# Nanobody substitutions against a Pseudoalteromonas STAS domain-containing protein

Target, a STAS domain-containing protein from Pseudoalteromonas: MIGHGKISCTWQSNILHLNVFGPFNVIGVKSAFEELKKQATICSQDTWYRIDVIDEQTLGCPEVMKIIGQTYVWSLENNCQMIAIVCANRVQLSLLNAFIEKSGLNIRAFTNQEEAIATLHNLSTQRG

Starting nanobody binder, numbered sequentially along the chain: EVQLVESGGGLVQAGGSLRLSCVASGITSSGRILAWYRQPPGNERDWVATIDNGDGVYADSVKGRFTVSRDNAKNTLYLQMNSLEPEDTATYYCWDFILYIWGQGTLVTVSS

None of these binders has been made or assayed, so every structure and binding effect is a prediction.

## I33V and V57W

The binder's I33, in CDR1, rests on the target's helical S94 and L95, and V57, in CDR2, lies against the target's N89 and V91. Substituting both is predicted to impair binding severely. No reliable pose emerges. Valine may leave a gap or tryptophan may crowd V91, but their effects cannot be separated.

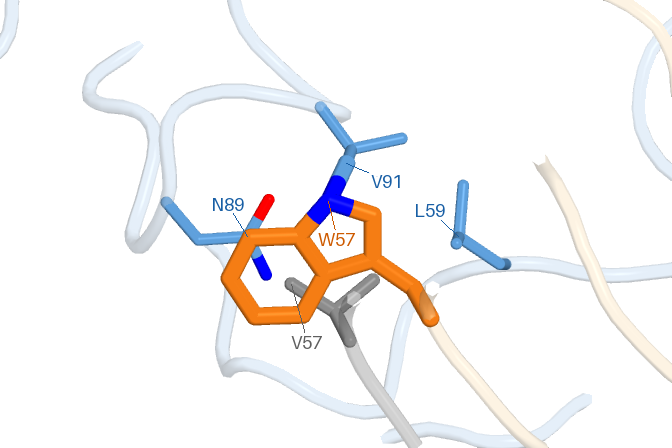
V57W beside target L59, N89 and V91, with the old side chain gray, the new one orange and target residues blue. These views use one predicted model apiece and draw its polar contacts as dashes; some don't hold up in repeat predictions, and the text doesn't count them.

## T50K and A59M

In CDR2, T50 sits against the target's V91, while A59 only grazes the target's Q57. The candidate is a large predicted loss, with no dependable placement on the target. A long, charged lysine may suit the nonpolar V91 poorly, though methionine could also contribute.

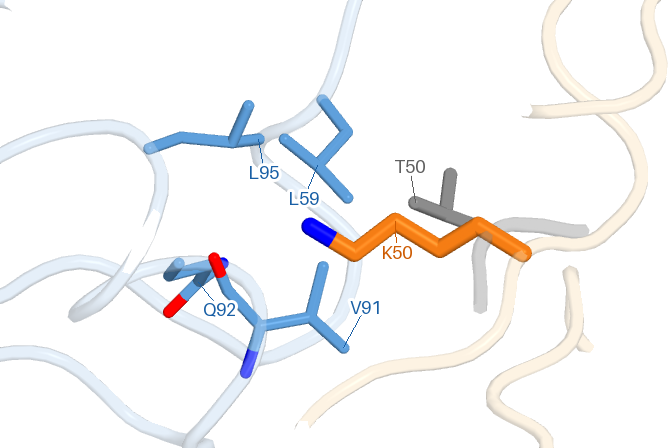
T50K laid onto the earlier pose, with target L59, V91, Q92 and L95.

## I33W, D52Y and G54P

I33 touches the target's S94 and L95. In CDR2, D52 forms a salt bridge with the target's R90 and a hydrogen bond to S94, and G54 has no lasting contact. These substitutions are predicted to be very harmful, and the pose becomes uncertain. Added aromatic bulk and a proline-constrained backbone are both plausible causes.

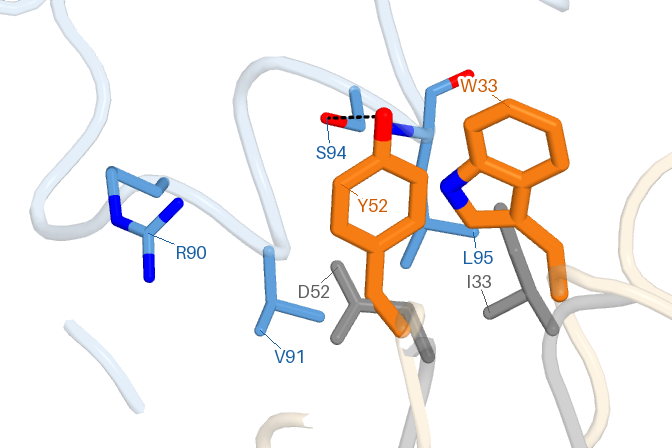
D52Y and I33W near target R90, V91, S94 and L95.

## G54K

This time G54, which makes no regular contact with the target, changes alone. Lysine is predicted to improve binding. It lies against the target's R90, and the binder's N53 gains a hydrogen bond to the same arginine. Both K54 and R90 are positive, so the benefit probably comes from lysine's hydrocarbon stem or a shift in the loop. This candidate becomes the working design.

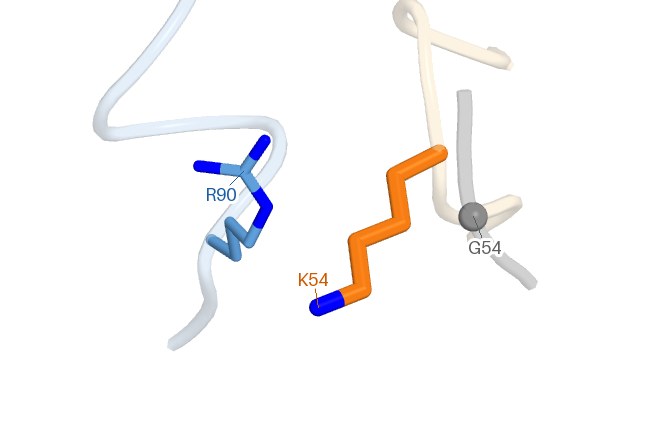
G54K beside target R90.

## I33R, D55Y and A59I

I33 lies on the target's S94 and L95, CDR2's D55 pairs with the target's R90, and A59 brushes the target's Q57. A large predicted loss follows. With no trustworthy pose, the cause is open, but the candidate both removes an acid near R90 and puts a charge beside the hydrophobic L95.

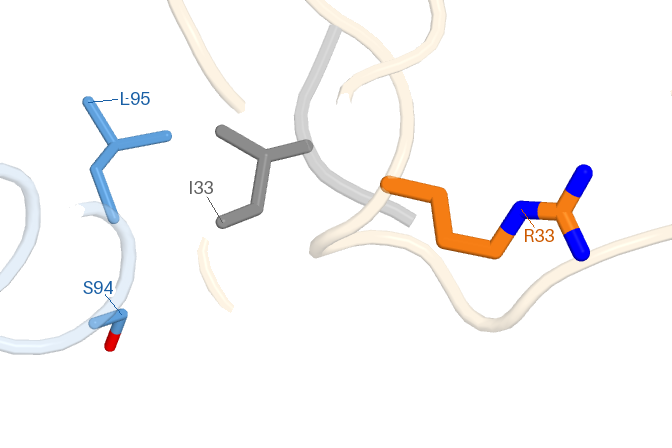
I33R near target S94 and L95.

## I33W, W95N and F97K

The binder's I33 contacts the target's S94 and L95. In CDR3, W95 rests on the target's P62 and F97 on the target's L95. Replacing all three is predicted to impair binding greatly, leaving no credible pose. Polar side chains probably cover proline and leucine less well than aromatic rings do, and W33 may be too bulky.

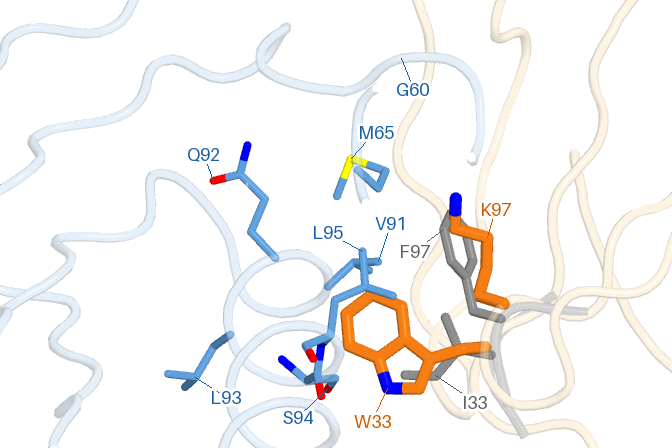
I33W and F97K laid onto the earlier pose, with target residues including G60, M65, V91, S94 and L95.

## S29L

The binder's S29, in CDR1, has no steady contact with the target. Leucine here is predicted to be harmful. It makes no lasting contact either, while the binder's N53 loses its hydrogen bond to the target's R90 and framework K63 picks up a salt bridge with the target's E56. The effect seems indirect, and the contacts do not clearly explain it.

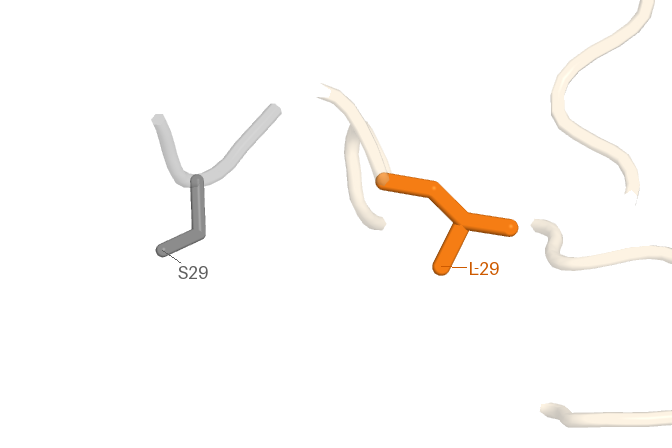
S29L with the old binder laid onto the new pose and no target residue near enough to draw.

## D52E, Y58R and Y100F

The binder's D52 engages the target's R90, V91 and S94. Y58 in CDR2 and Y100 in CDR3 lightly touch the target's Q57 and K102, respectively. The result is a large predicted loss, and the binder finds no convincing position. Glutamate keeps the charge but may reach too far for S94, although the other substitutions could equally be responsible.

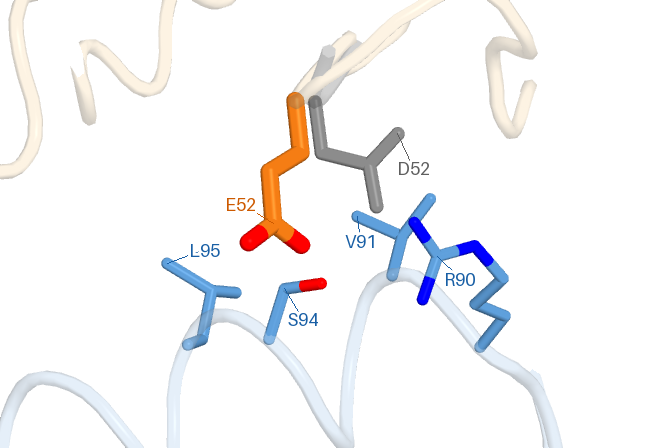
D52E laid onto the earlier pose, with target R90, V91, S94 and L95.

## T50S and F97V

The binder's T50 and F97 lie against V91 and L95 on the same target helix. Shrinking both is predicted to be very harmful. The pose is unreliable, perhaps because losing a methyl group and a ring leaves too little nonpolar surface against that helix.

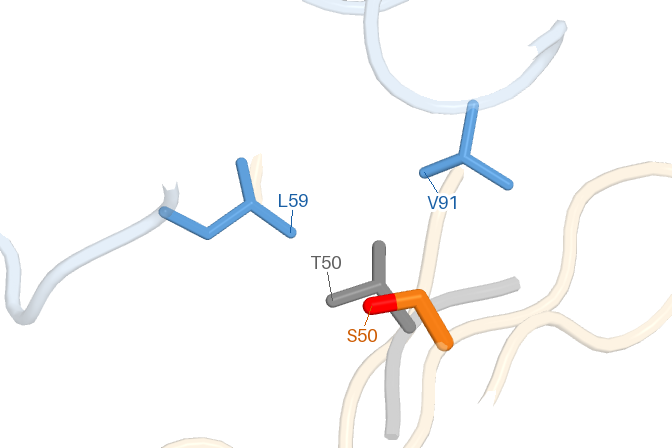
T50S near target L59 and V91.

## N53W, D55S and Y100S

The target's R90 has a hydrogen bond with the binder's N53 and a salt bridge with D55, while Y100 skims the target's K102. This candidate is predicted to impair binding heavily and has no settled pose. Removing these polar partners of R90 together is one possible cause.

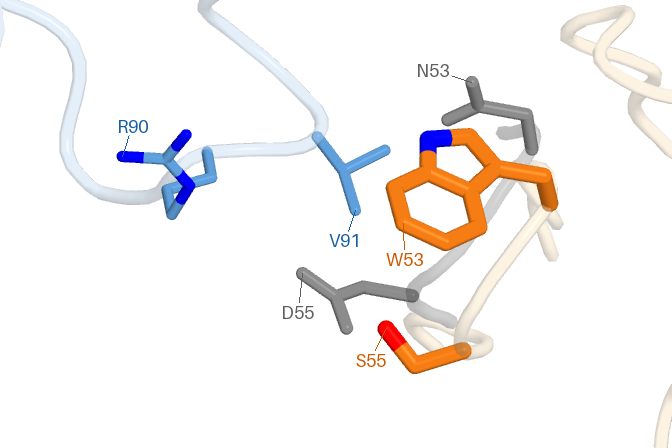
N53W and D55S near target R90 and V91.

## N53E and Y100E

The binder's N53 hydrogen-bonds to the target's R90, and Y100 is at the edge of the target's K102. The pair of glutamates is a predicted gain. E100 forms a salt bridge with K102, whereas E53 only brushes R90. Acids plausibly complement these basic residues, though neither substitution is tested alone. Both join K54 in the working design.

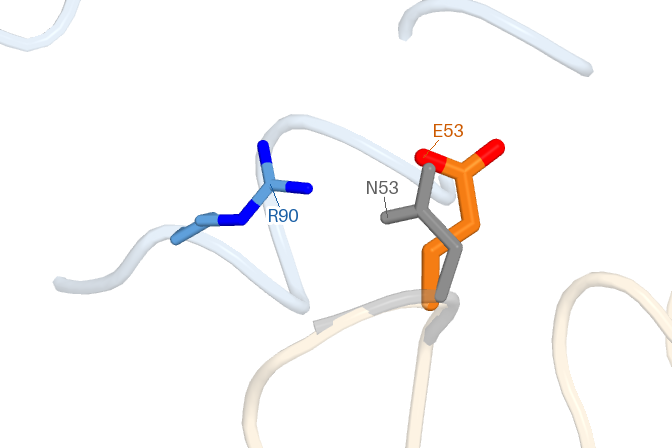
N53E beside target R90.

## D52A and F97I

The binder's D52 pairs with the target's R90, hydrogen-bonds to S94 and touches V91, while F97 covers the target's L95. These substitutions bring a large predicted loss. No firm pose remains. Alanine's side chain cannot hydrogen-bond and isoleucine lacks the broad ring, so either could matter.

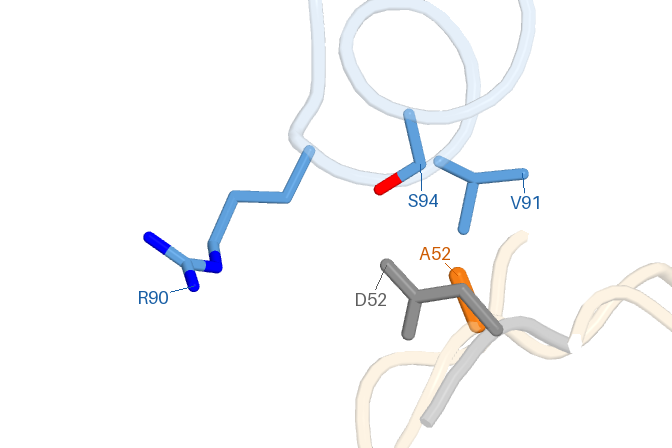
D52A near target R90, V91 and S94.

## R32H, V57A and I98H

R32 in CDR1 has no regular target contact, V57 lies against the target's N89 and V91, and I98 in CDR3 grazes the target's A98. Together, the substitutions are predicted to be helpful. Neither histidine makes a steady contact, A57 keeps V91 but not N89, and the binder's D52 comes off V91. The contacts offer no clear explanation, though alanine may ease crowding. All three enter the working design.

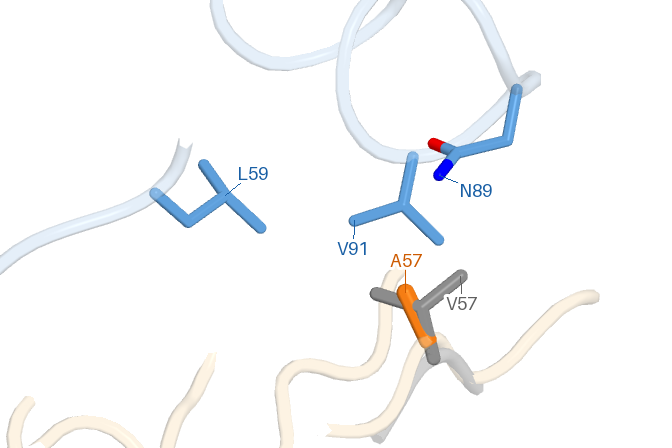
V57A near target L59, N89 and V91.

## A59N and F97Y

The binder's A59 lightly touches the target's Q57, and F97 rests on the target's L95. The candidate is predicted to be harmless, with no real gain, and is not kept. N59 brushes the target's P23 and Q57, and Y97 still covers L95, probably because the ring is preserved.

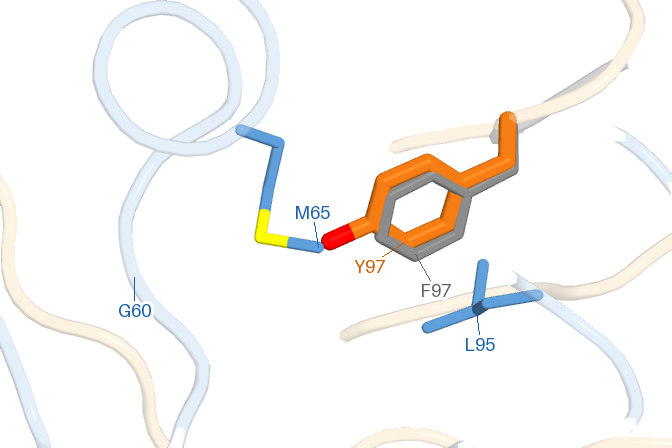
F97Y near target G60, M65 and L95.

## D52H

In the working design, the binder's D52 sits against the target's S94 and hydrogen-bonds to it. Histidine leaves predicted binding about the same. It makes both contacts too, suggesting that a suitably placed hydrogen bond matters more here than negative charge. D52 stays.

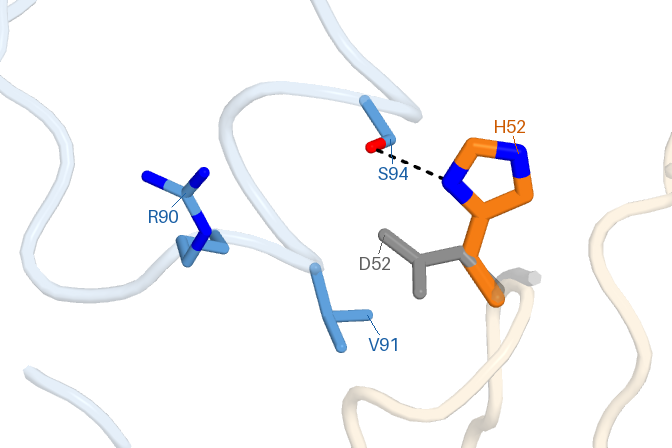
D52H near target R90, V91 and S94.

## G56P, A57V and H98I

In CDR2, G56 grazes the target's V91 and A57 lies against it, while the binder's H98 has no lasting contact. Adding proline and restoring the two original residues is predicted to impair binding. P56 only brushes V91, V57 regains the target's N89, and I98 makes no steady contact. The binder's K63 loses its salt bridge with the target's E56. Proline may strain the loop, or the reversions may undo the earlier gain.

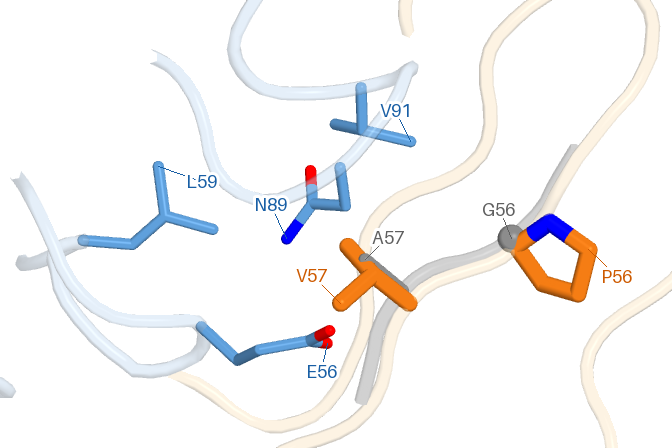
A57V and G56P near target E56, L59, N89 and V91.

## G56T

The binder's G56, at the fringe of the target's V91, now changes alone. Threonine is predicted to be harmless but no more, so glycine stays. T56 also just grazes V91, suggesting room for a modest side chain but little for it to grip.

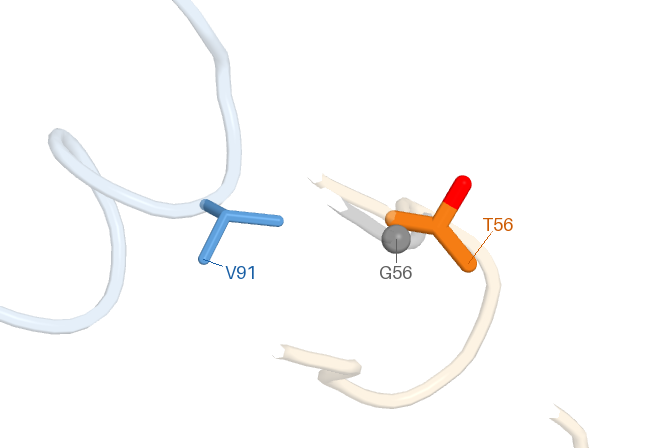
G56T beside target V91.

## Y58M, W95L and F97V

The binder's Y58 hydrogen-bonds through its backbone to the target's Q57, W95 rests on the target's P62, and F97 on the target's L95. Removing these rings is a large predicted loss. M58 has no steady contact, the binder's L95 stays on P62, and V97 contacts P62 instead of the target's L95. The binder's E100 gains a salt bridge with the target's K66. The smaller side chains apparently keep P62 covered but give up other anchors.

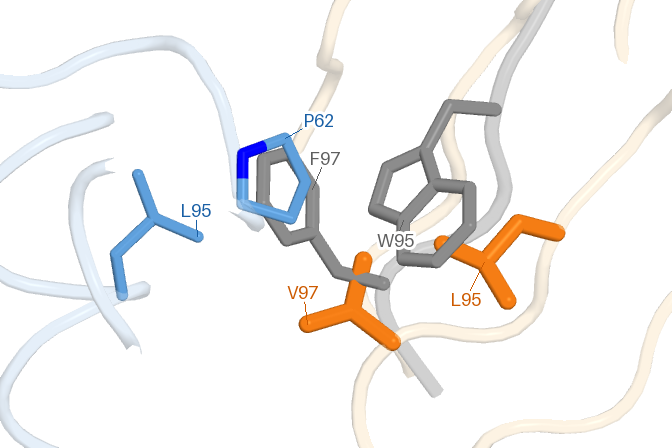
F97V and W95L near target P62 and L95.

## E100P

The binder's E100 forms a salt bridge with the target's K102. Proline yields no clear predicted gain or loss and is not adopted. P100 has no regular contact, while the binder's F97 newly touches the target's M65. Either that contact compensates or the salt bridge contributes little.

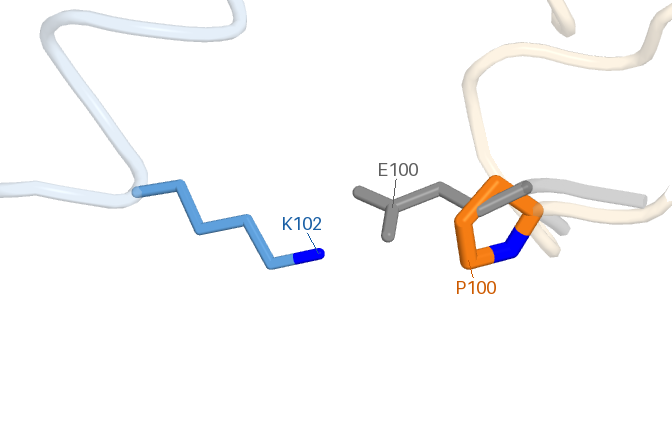
E100P near target K102.

## What this target wants from a binder

The best design carries R32H, N53E, G54K, V57A, I98H and Y100E. It has a confidently modelled interface and is a large predicted gain over the start.

Final sequence: EVQLVESGGGLVQAGGSLRLSCVASGITSSGHILAWYRQPPGNERDWVATIDEKDGAYADSVKGRFTVSRDNAKNTLYLQMNSLEPEDTATYYCWDFHLEIWGQGTLVTVSS

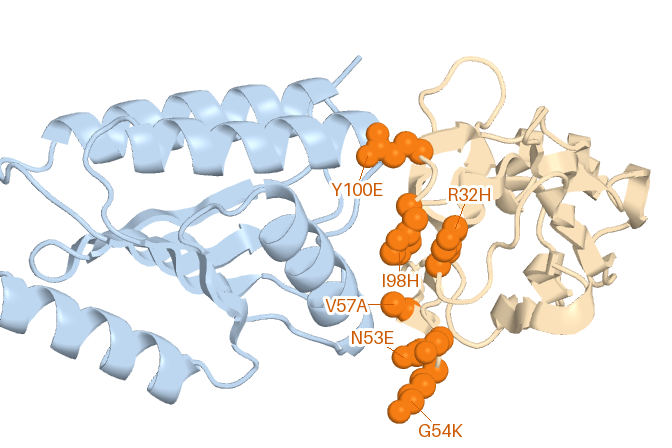
The whole final complex, with the target pale blue, the binder pale orange and side chains that differ from the start as orange spheres.

The predictions favor keeping nonpolar cover on the target's V91 and L95: isoleucine at binder position 33, threonine at 50, a small residue at 57 and phenylalanine or tyrosine at 97. Position 52 suits aspartate or histidine, each hydrogen-bonding to the target's S94. Near the target's R90, the favored design has E53, K54 and D55, with only lysine's benefit shown in isolation. Glutamate at 100 pairs with the target's K102 but appears dispensable.

The binder's Y37, W95 and W102 cover the target's P62, with Y37 also hydrogen-bonding to the backbone of G60. W47, Y58 and D60 hold the target's loop around Q57, K63 pairs with the target's E56, and E44 meets the target's M1 and N25. Of these, only Y58 and W95 are varied.

The predictions argue against leucine at 29, replacing I33, T50 or D55, and removing the rings at 58, 95 and 97. Apart from S29L, these warnings come from combined substitutions, so the cost of each alone is uncertain.